# Shaping a nanobody against a halobacterial output domain

The surface this nanobody covers is a patchwork: a loop near the target's N terminus, one side of the helix that follows, and a longer loop leading into short helical turns. It belongs to a halobacterial output domain-containing protein from Haloarcula, and the sequence may represent just one domain.

Target: MNRKSTRTRSGERSVSATVVSAVADYKGVNEFALDRALYNVIDPDALDNLFKQSRGVVRFDYLDCIVAVNQDGVVTVSSEGDCG

Starting nanobody: QVQLVESGGGLVQAGDSLRLSCAASGRTFSDYDMGWFRQALGKEREFVAVISWNGRSTYYTDSVKGRFTISRDNAKNTVYLQMNSLKPEDTAVYYCARIGGYVSDIETILKYVDYWGQGTQVTVSS

Structure prediction before any mutation:
Amino acid sequence: MNRKSTRTRSGERSVSATVVSAVADYKGVNEFALDRALYNVIDPDALDNLFKQSRGVVRFDYLDCIVAVNQDGVVTVSSEGDCG
Amino acid sequence: QVQLVESGGGLVQAGDSLRLSCAASGRTFSDYDMGWFRQALGKEREFVAVISWNGRSTYYTDSVKGRFTISRDNAKNTVYLQMNSLKPEDTAVYYCARIGGYVSDIETILKYVDYWGQGTQVTVSS
Repeated sequence: MNRKSTRTRSGERSVSATVVSAVADYKGVNEFALDRALYNVIDPDALDNLFKQSRGVVRFDYLDCIVAVNQDGVVTVSSEGDCG
Repeated sequence: QVQLVESGGGLVQAGDSLRLSCAASGRTFSDYDMGWFRQALGKEREFVAVISWNGRSTYYTDSVKGRFTISRDNAKNTVYLQMNSLKPEDTAVYYCARIGGYVSDIETILKYVDYWGQGTQVTVSS
């Protein structure tokens, strides 16, 4: 696996919204027509509030992609094989 | 407070085109998905089109696919609806809407609207 796509949360957008957009962009698909909503995979409110004052990375599978999010709202999407 | 102001409505004949505009106040426009809805006399307000915050994704109700195009200009805080090949059944008040949450399930999009415009009338005569 050699491909990664990185997007940082900006403005008033939530981490969860950034994740959905990043995965849709990585897969080249329409974010309004995704096969599975994020809340079916991970709690979006928990994700949005996870890194108050701590540093770390949370990594999870979404739509056959590997998603990593850190305390700065940096979202990395990479292949779980057939992602994309 | 966010204000959405629609313009560009009017009376046209079937087959004509119109371009609706929606000017949004504030500095956070580019953080939000935006949509167009419409309400015909005696009917409930219905979804027409949505565009993602960065403009890369759009979605349309089936009755307007291929005829209407939603677009946005984040530098001007404006969202547009280009309406081509207008039909009498497109007659309605058209509303601009700001979507206050992420939308991955279009059937529930109405529950995520946090601000509505005042509406602009579009009337299409045969």

All structures here are computed, and every verdict on binding is a prediction from a modelled interface, not a measurement. Residues are numbered sequentially along each chain, not by an antibody scheme. Each step makes replacements in the binder and compares the result with the current lead, initially the starting nanobody.

## The binder's loops around target E31 and F32

Q: In step 1, binder D33 in CDR1 lies against target F32, near the similarly charged E31, and binder R56 in CDR2 forms a salt bridge with target D25. D33W with R56N: keep or toss?

A: Toss; predicted binding is far worse, and no reliable pose emerges. Tryptophan may be too bulky, or the salt bridge may be missed; the pair cannot tell us which.

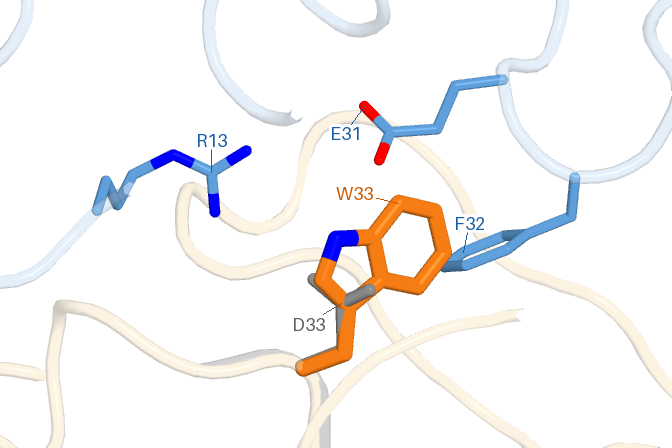
D33W laid onto the earlier pose near target R13, E31 and F32, with the old side chain gray, the new one orange and target residues blue. In every panel, a dashed line is a polar contact in that particular model; the text follows the consensus of the predictions, so the two can differ.

Q: Step 2 turns to CDR2, where binder S52 touches target E31 and F32, and binder S57 touches target N30 and F32 while hydrogen-bonding to E31's backbone. Weaker or stronger with S52N and S57N?

A: Stronger, by prediction, and this becomes the current lead. Binder N52 adds a hydrogen bond to target E31, while binder N57 keeps serine's contacts and also rests against E31. The longer amides probably reach this acidic loop better, though neither is tested alone.

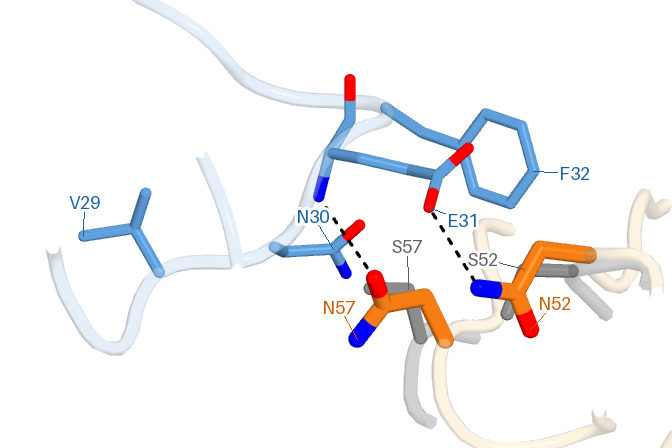
S52N and S57N beside target V29, N30, E31 and F32.

Q: Step 3 combines D33Y, next to target E31 and F32, with S104T in CDR3, where serine grazes target A37. Should I worry about binding?

A: Yes, it is predicted to worsen. Binder Y33 hydrogen-bonds to target S21 and E31, T104 settles against target A37, and binder D31 gains a salt bridge with target R13. These gains do not explain the decline.

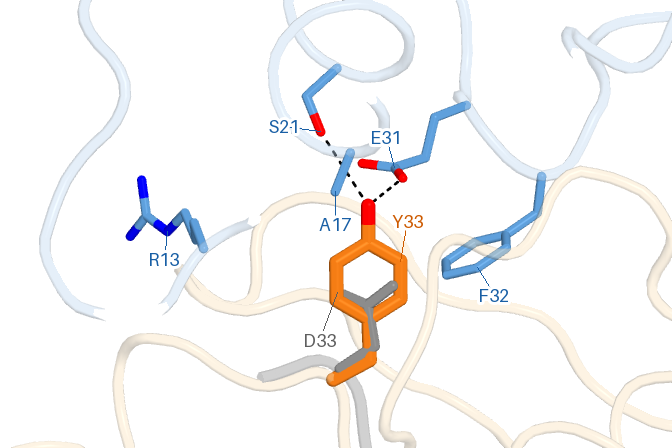
D33Y among target R13, A17, S21, E31 and F32.

Q: Step 4 revisits the same binder residues, D33 by target F32 and S104 by target A37. May I ask whether D33E with S104G is bad news?

A: No, the prediction is good news, and both enter the current lead. Binder E33 stays near target E31 but gains a salt bridge with R13 and a hydrogen bond to S21. Binder Y102 trades target L38 for E31 and F32. Glutamate's reach and glycine's small size may both help.

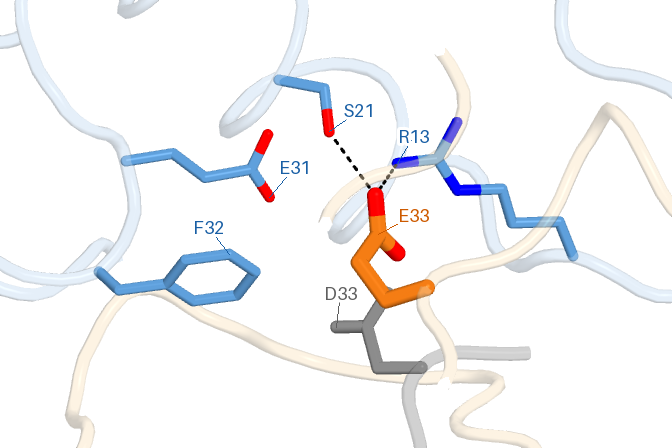
D33E with target R13, S21, E31 and F32.

Q: In step 5, binder Y59 in CDR2 leans on target F32. After Y59W, does the binder hold on more or less avidly?

A: Apparently neither; predicted binding is about the same, so tyrosine stays. Tryptophan keeps target F32 and reaches A33, suggesting that either ring serves here.

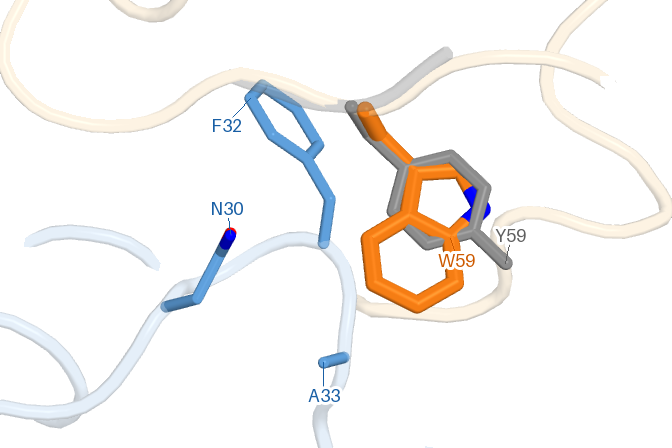
Y59W near target N30, F32 and A33.

## CDR3 and its neighbours across the site

Q: Step 6 concerns binder R98 in CDR3, which forms a salt bridge with target E12. Does R98N compromise binding?

A: No, it roughly matches the current lead in the model, and is not adopted. Asparagine makes no lasting target contact, but binder R27 now pairs with target E12, which may compensate.

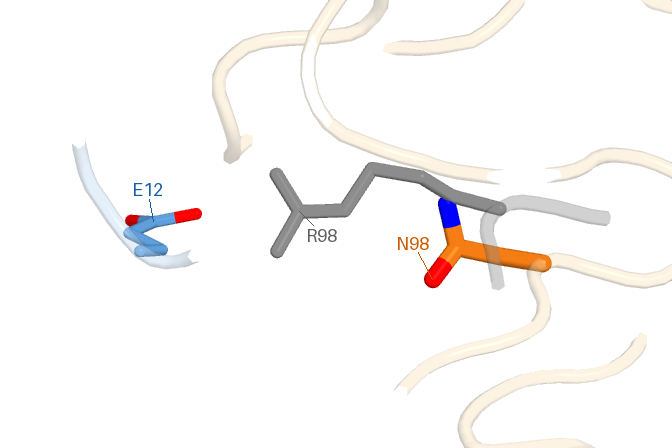
R98N and target E12.

Q: In step 7, binder N52 hydrogen-bonds to target E31 and touches F32, while binder Y115 in CDR3 brushes target E12. N52Y with Y115F: keep or toss?

A: Toss; computed binding falls sharply, and the model cannot place the binder with confidence. A ring at 52 may crowd the target loop, though Y115F could contribute.

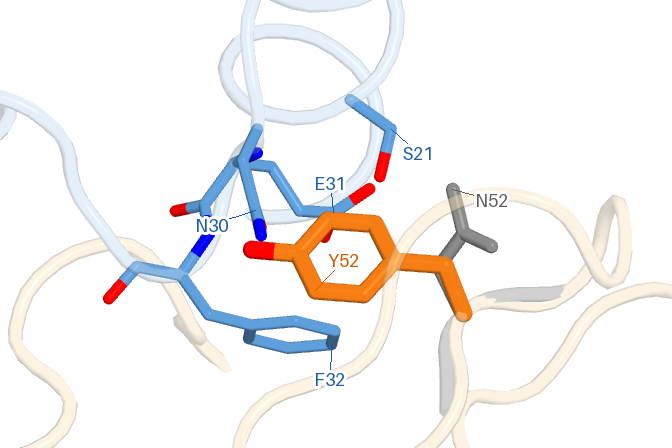
N52Y laid onto the earlier pose beside target S21, N30, E31 and F32.

Q: Step 8 takes binder Y102, which lies against target V20, E31 and F32 and hydrogen-bonds to E31's backbone. Weaker or stronger with Y102N?

A: Weaker, the model predicts. Asparagine touches target A17 and V20 and hydrogen-bonds to E31, but loses F32. It probably fills the space between helix and loop less well than tyrosine.

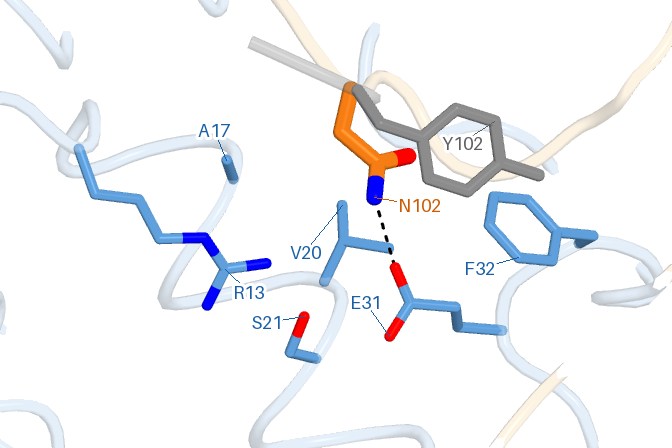
Y102N among target R13, A17, V20, S21, E31 and F32.

Q: In step 9, binder V103 makes a backbone-to-backbone hydrogen bond with target L38 and touches Y39 and P44, while binder G104 skims target V20, A37 and nearby residues. Should V103P with G104V worry me?

A: Yes, predicted binding is far worse, with no dependable pose. Proline has no backbone NH to donate, and valine adds bulk where glycine has none; either could disturb CDR3.

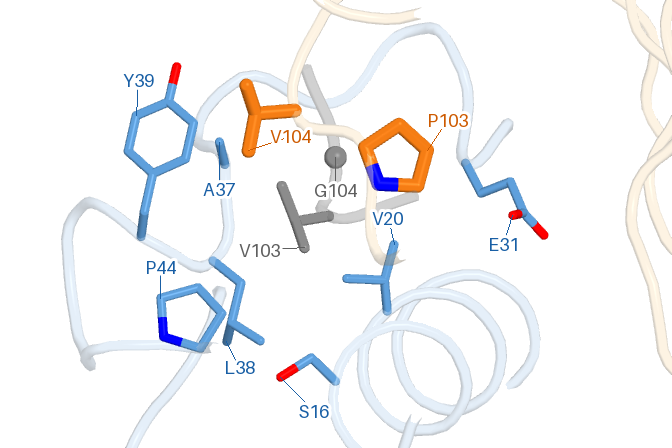
V103P and G104V laid onto the earlier pose near target S16, V20, E31, A37, L38, Y39 and P44.

Q: Step 10 alters binder N52 and Y102, both hydrogen-bonded to target E31 and touching F32. Would you mind telling me whether N52K with Y102F is bad news?

A: Yes, very bad news by prediction, and the binder's placement becomes uncertain. Lysine may be too long for position 52, and phenylalanine lacks tyrosine's hydroxyl, but their effects are not separated.

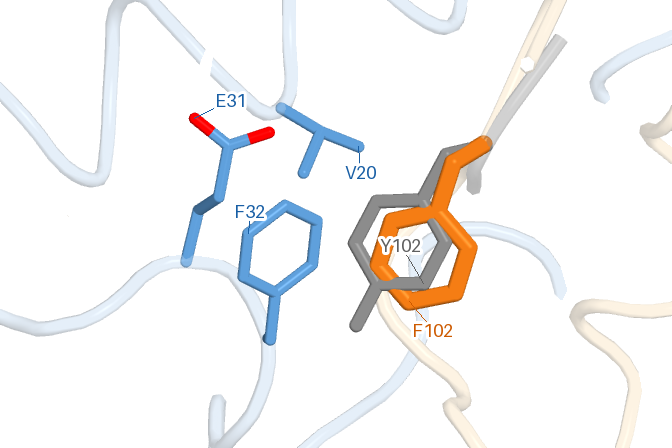
Y102F with target V20, E31 and F32.

## The target's N-terminal loop and central patch

Q: In step 11, binder D31 in CDR1 hydrogen-bonds to target S10 and, through its backbone, to R13. Binder N57 touches target N30 and F32 and bonds to E31's backbone. After D31R and N57R, is binding more or less avid?

A: Much less avid, the model suggests. Binder R31 forms a salt bridge with target E12, and R57 with target D25 and E31, but N57's original contacts go and binder N52 loses target E31. Charge pairing seemingly cannot replace that close fit.

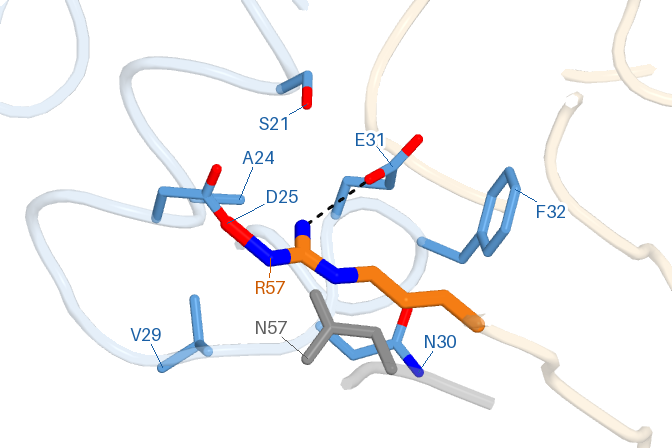
N57R near target S21, A24, D25, V29, N30, E31 and F32.

Q: In step 12, binder Y32 lies along target E12 and R13, hydrogen-bonding to their backbone, and binder V50 in CDR2 touches target F32. Does Y32K with V50L compromise binding?

A: Yes, it is predicted to. Binder K32 keeps target E12 but loses R13, L50 still meets target F32, and binder V103 loses target Y39. Lysine may cover the loop less well, or leucine may nudge its neighbours.

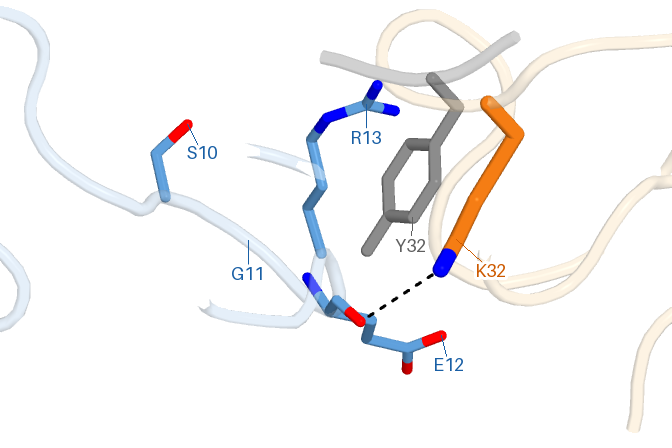
Y32K beside target S10, G11, E12 and R13.

Q: Step 13 returns to binder Y102, set against target V20, E31 and F32. Y102H: keep or toss?

A: Toss; modelled binding worsens. Histidine keeps those contacts, including the bond to target E31's backbone, and adds A17. Contacts alone do not explain the loss; perhaps a smaller, more polar ring suits this partly nonpolar site less well.

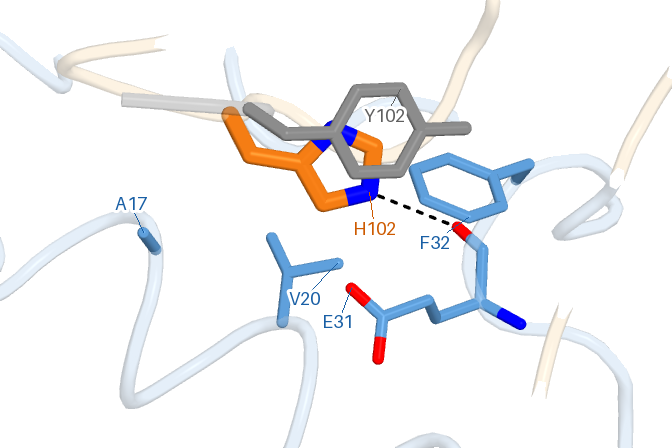
Y102H among target A17, V20, E31 and F32.

## Around target A37, Y39 and P44

Q: In step 14, binder D31 bonds to target S10 and R13, and binder G104 lightly touches target A37 and its surroundings. Weaker or stronger with D31G and G104R?

A: Far weaker, as computed. Binder G31 keeps only its backbone bond to target R13. Binder R104 meets target Y39 and forms a salt bridge with D45, while binder Y102 leaves target E31 and F32 for S16 and L38. Arginine may displace CDR3, though D31G could also matter.

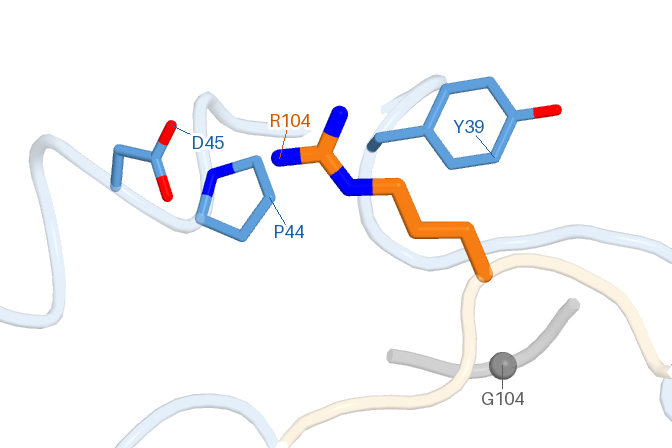
G104R with target Y39, P44 and D45, the old binder laid onto the new pose.

Q: In step 15, binder I51 in CDR2 grazes target F32, and binder V103 sits against target Y39 and P44. I'm worried about I51W with V103W; should I be?

A: Yes, predicted binding drops steeply, and no convincing pose is found. Either tryptophan may demand more room than its site offers.

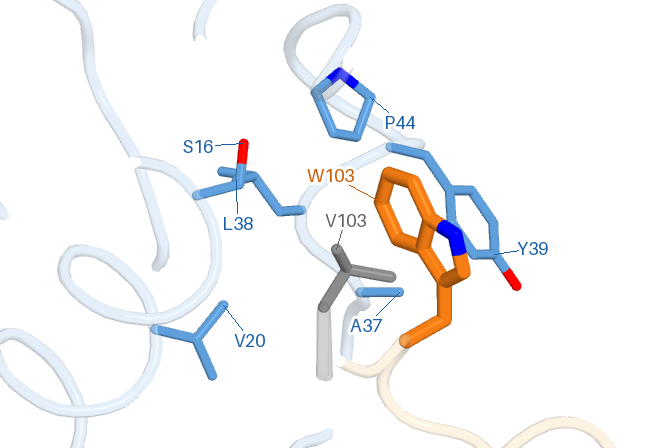
V103W laid onto the earlier pose near target S16, V20, A37, L38, Y39 and P44.

Q: Step 16 changes only binder G104, which skims target V20, E31, L34, R36 and A37. If I may ask, is G104K bad news?

A: Yes, the predicted loss is large. Lysine rests on target Y39, and binder Y102 again abandons target E31 and F32, now for L38 and P44. This single replacement suggests that a long, positive side chain at 104 is enough to rearrange CDR3.

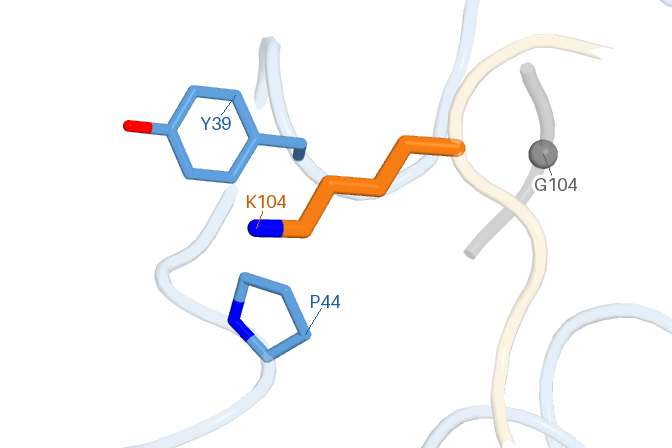
G104K with target Y39 and P44, the old binder laid onto the new pose.

## The CDR2 backbone and the CDR3 tyrosines

Q: In step 17, binder T58 hydrogen-bonds to target N30 through its backbone. After T58V, is binding more or less avid?

A: More avid, by prediction, and V58 joins the current lead. The backbone bond survives, binder D31 gains contact with target G11 and E12, and binder Y102 loses its bond to target E31. Valine resembles threonine in shape but lacks its hydroxyl; the contacts do not show why that helps.

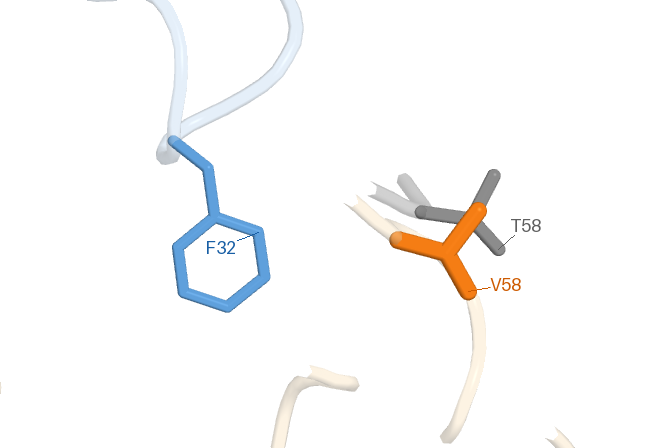
T58V near target F32.

Q: In step 18, binder Y102 touches target V20, E31 and F32, and binder Y112 brushes target Y39. Does Y102N with Y112H compromise binding?

A: Yes, severely in the model. The pose shifts: binder N102 touches only target S16, H112 has no stable contact, and binder T28 loses target E12. Step 8 makes Y102N a likely contributor, but Y112H may add to the loss.

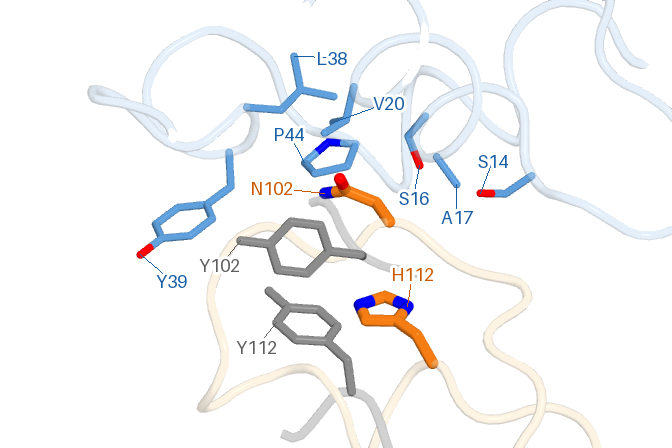
Y102N and Y112H with target S14, S16, A17, V20, L38, Y39 and P44.

## What the target asks of a binder

The best design comes from step 17 and carries D33E, S52N, S57N, T58V and S104G. Its modelled interface is confident, and its predicted binding is far better than the start's.

Final nanobody: QVQLVESGGGLVQAGDSLRLSCAASGRTFSDYEMGWFRQALGKEREFVAVINWNGRNVYYTDSVKGRFTISRDNAKNTVYLQMNSLKPEDTAVYYCARIGGYVGDIETILKYVDYWGQGTQVTVSS

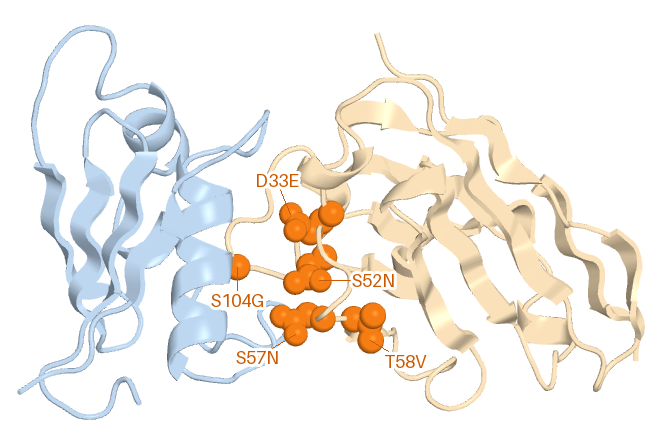
The final complex, with the target pale blue, the binder pale orange and side chains that differ from the start as orange spheres.

The predictions favor a close fit around target E31 and F32. Binder V50, Y59, Y102 and I106 give F32 nonpolar company, while asparagines at 52 and 57 hydrogen-bond to E31. Position 102 does better with tyrosine than with asparagine or histidine, whereas 59 accepts tyrosine or tryptophan. At 58, valine is favored over threonine.

On one flank, binder T28, D31, Y32 and W53 hold the target loop around E12 and R13, and glutamate at 33 reaches R13's positive charge. On the other, compact V103 bonds to target L38's backbone and touches Y39 and P44, with glycine beside it at 104.

The predictions argue against long, positive side chains at binder 104. From paired replacements only, they also caution against bulk at 33, 51, 52 and 103, and against proline at 103. Above all, they disfavor new salt bridges that come at the expense of the fit around target E31 and F32.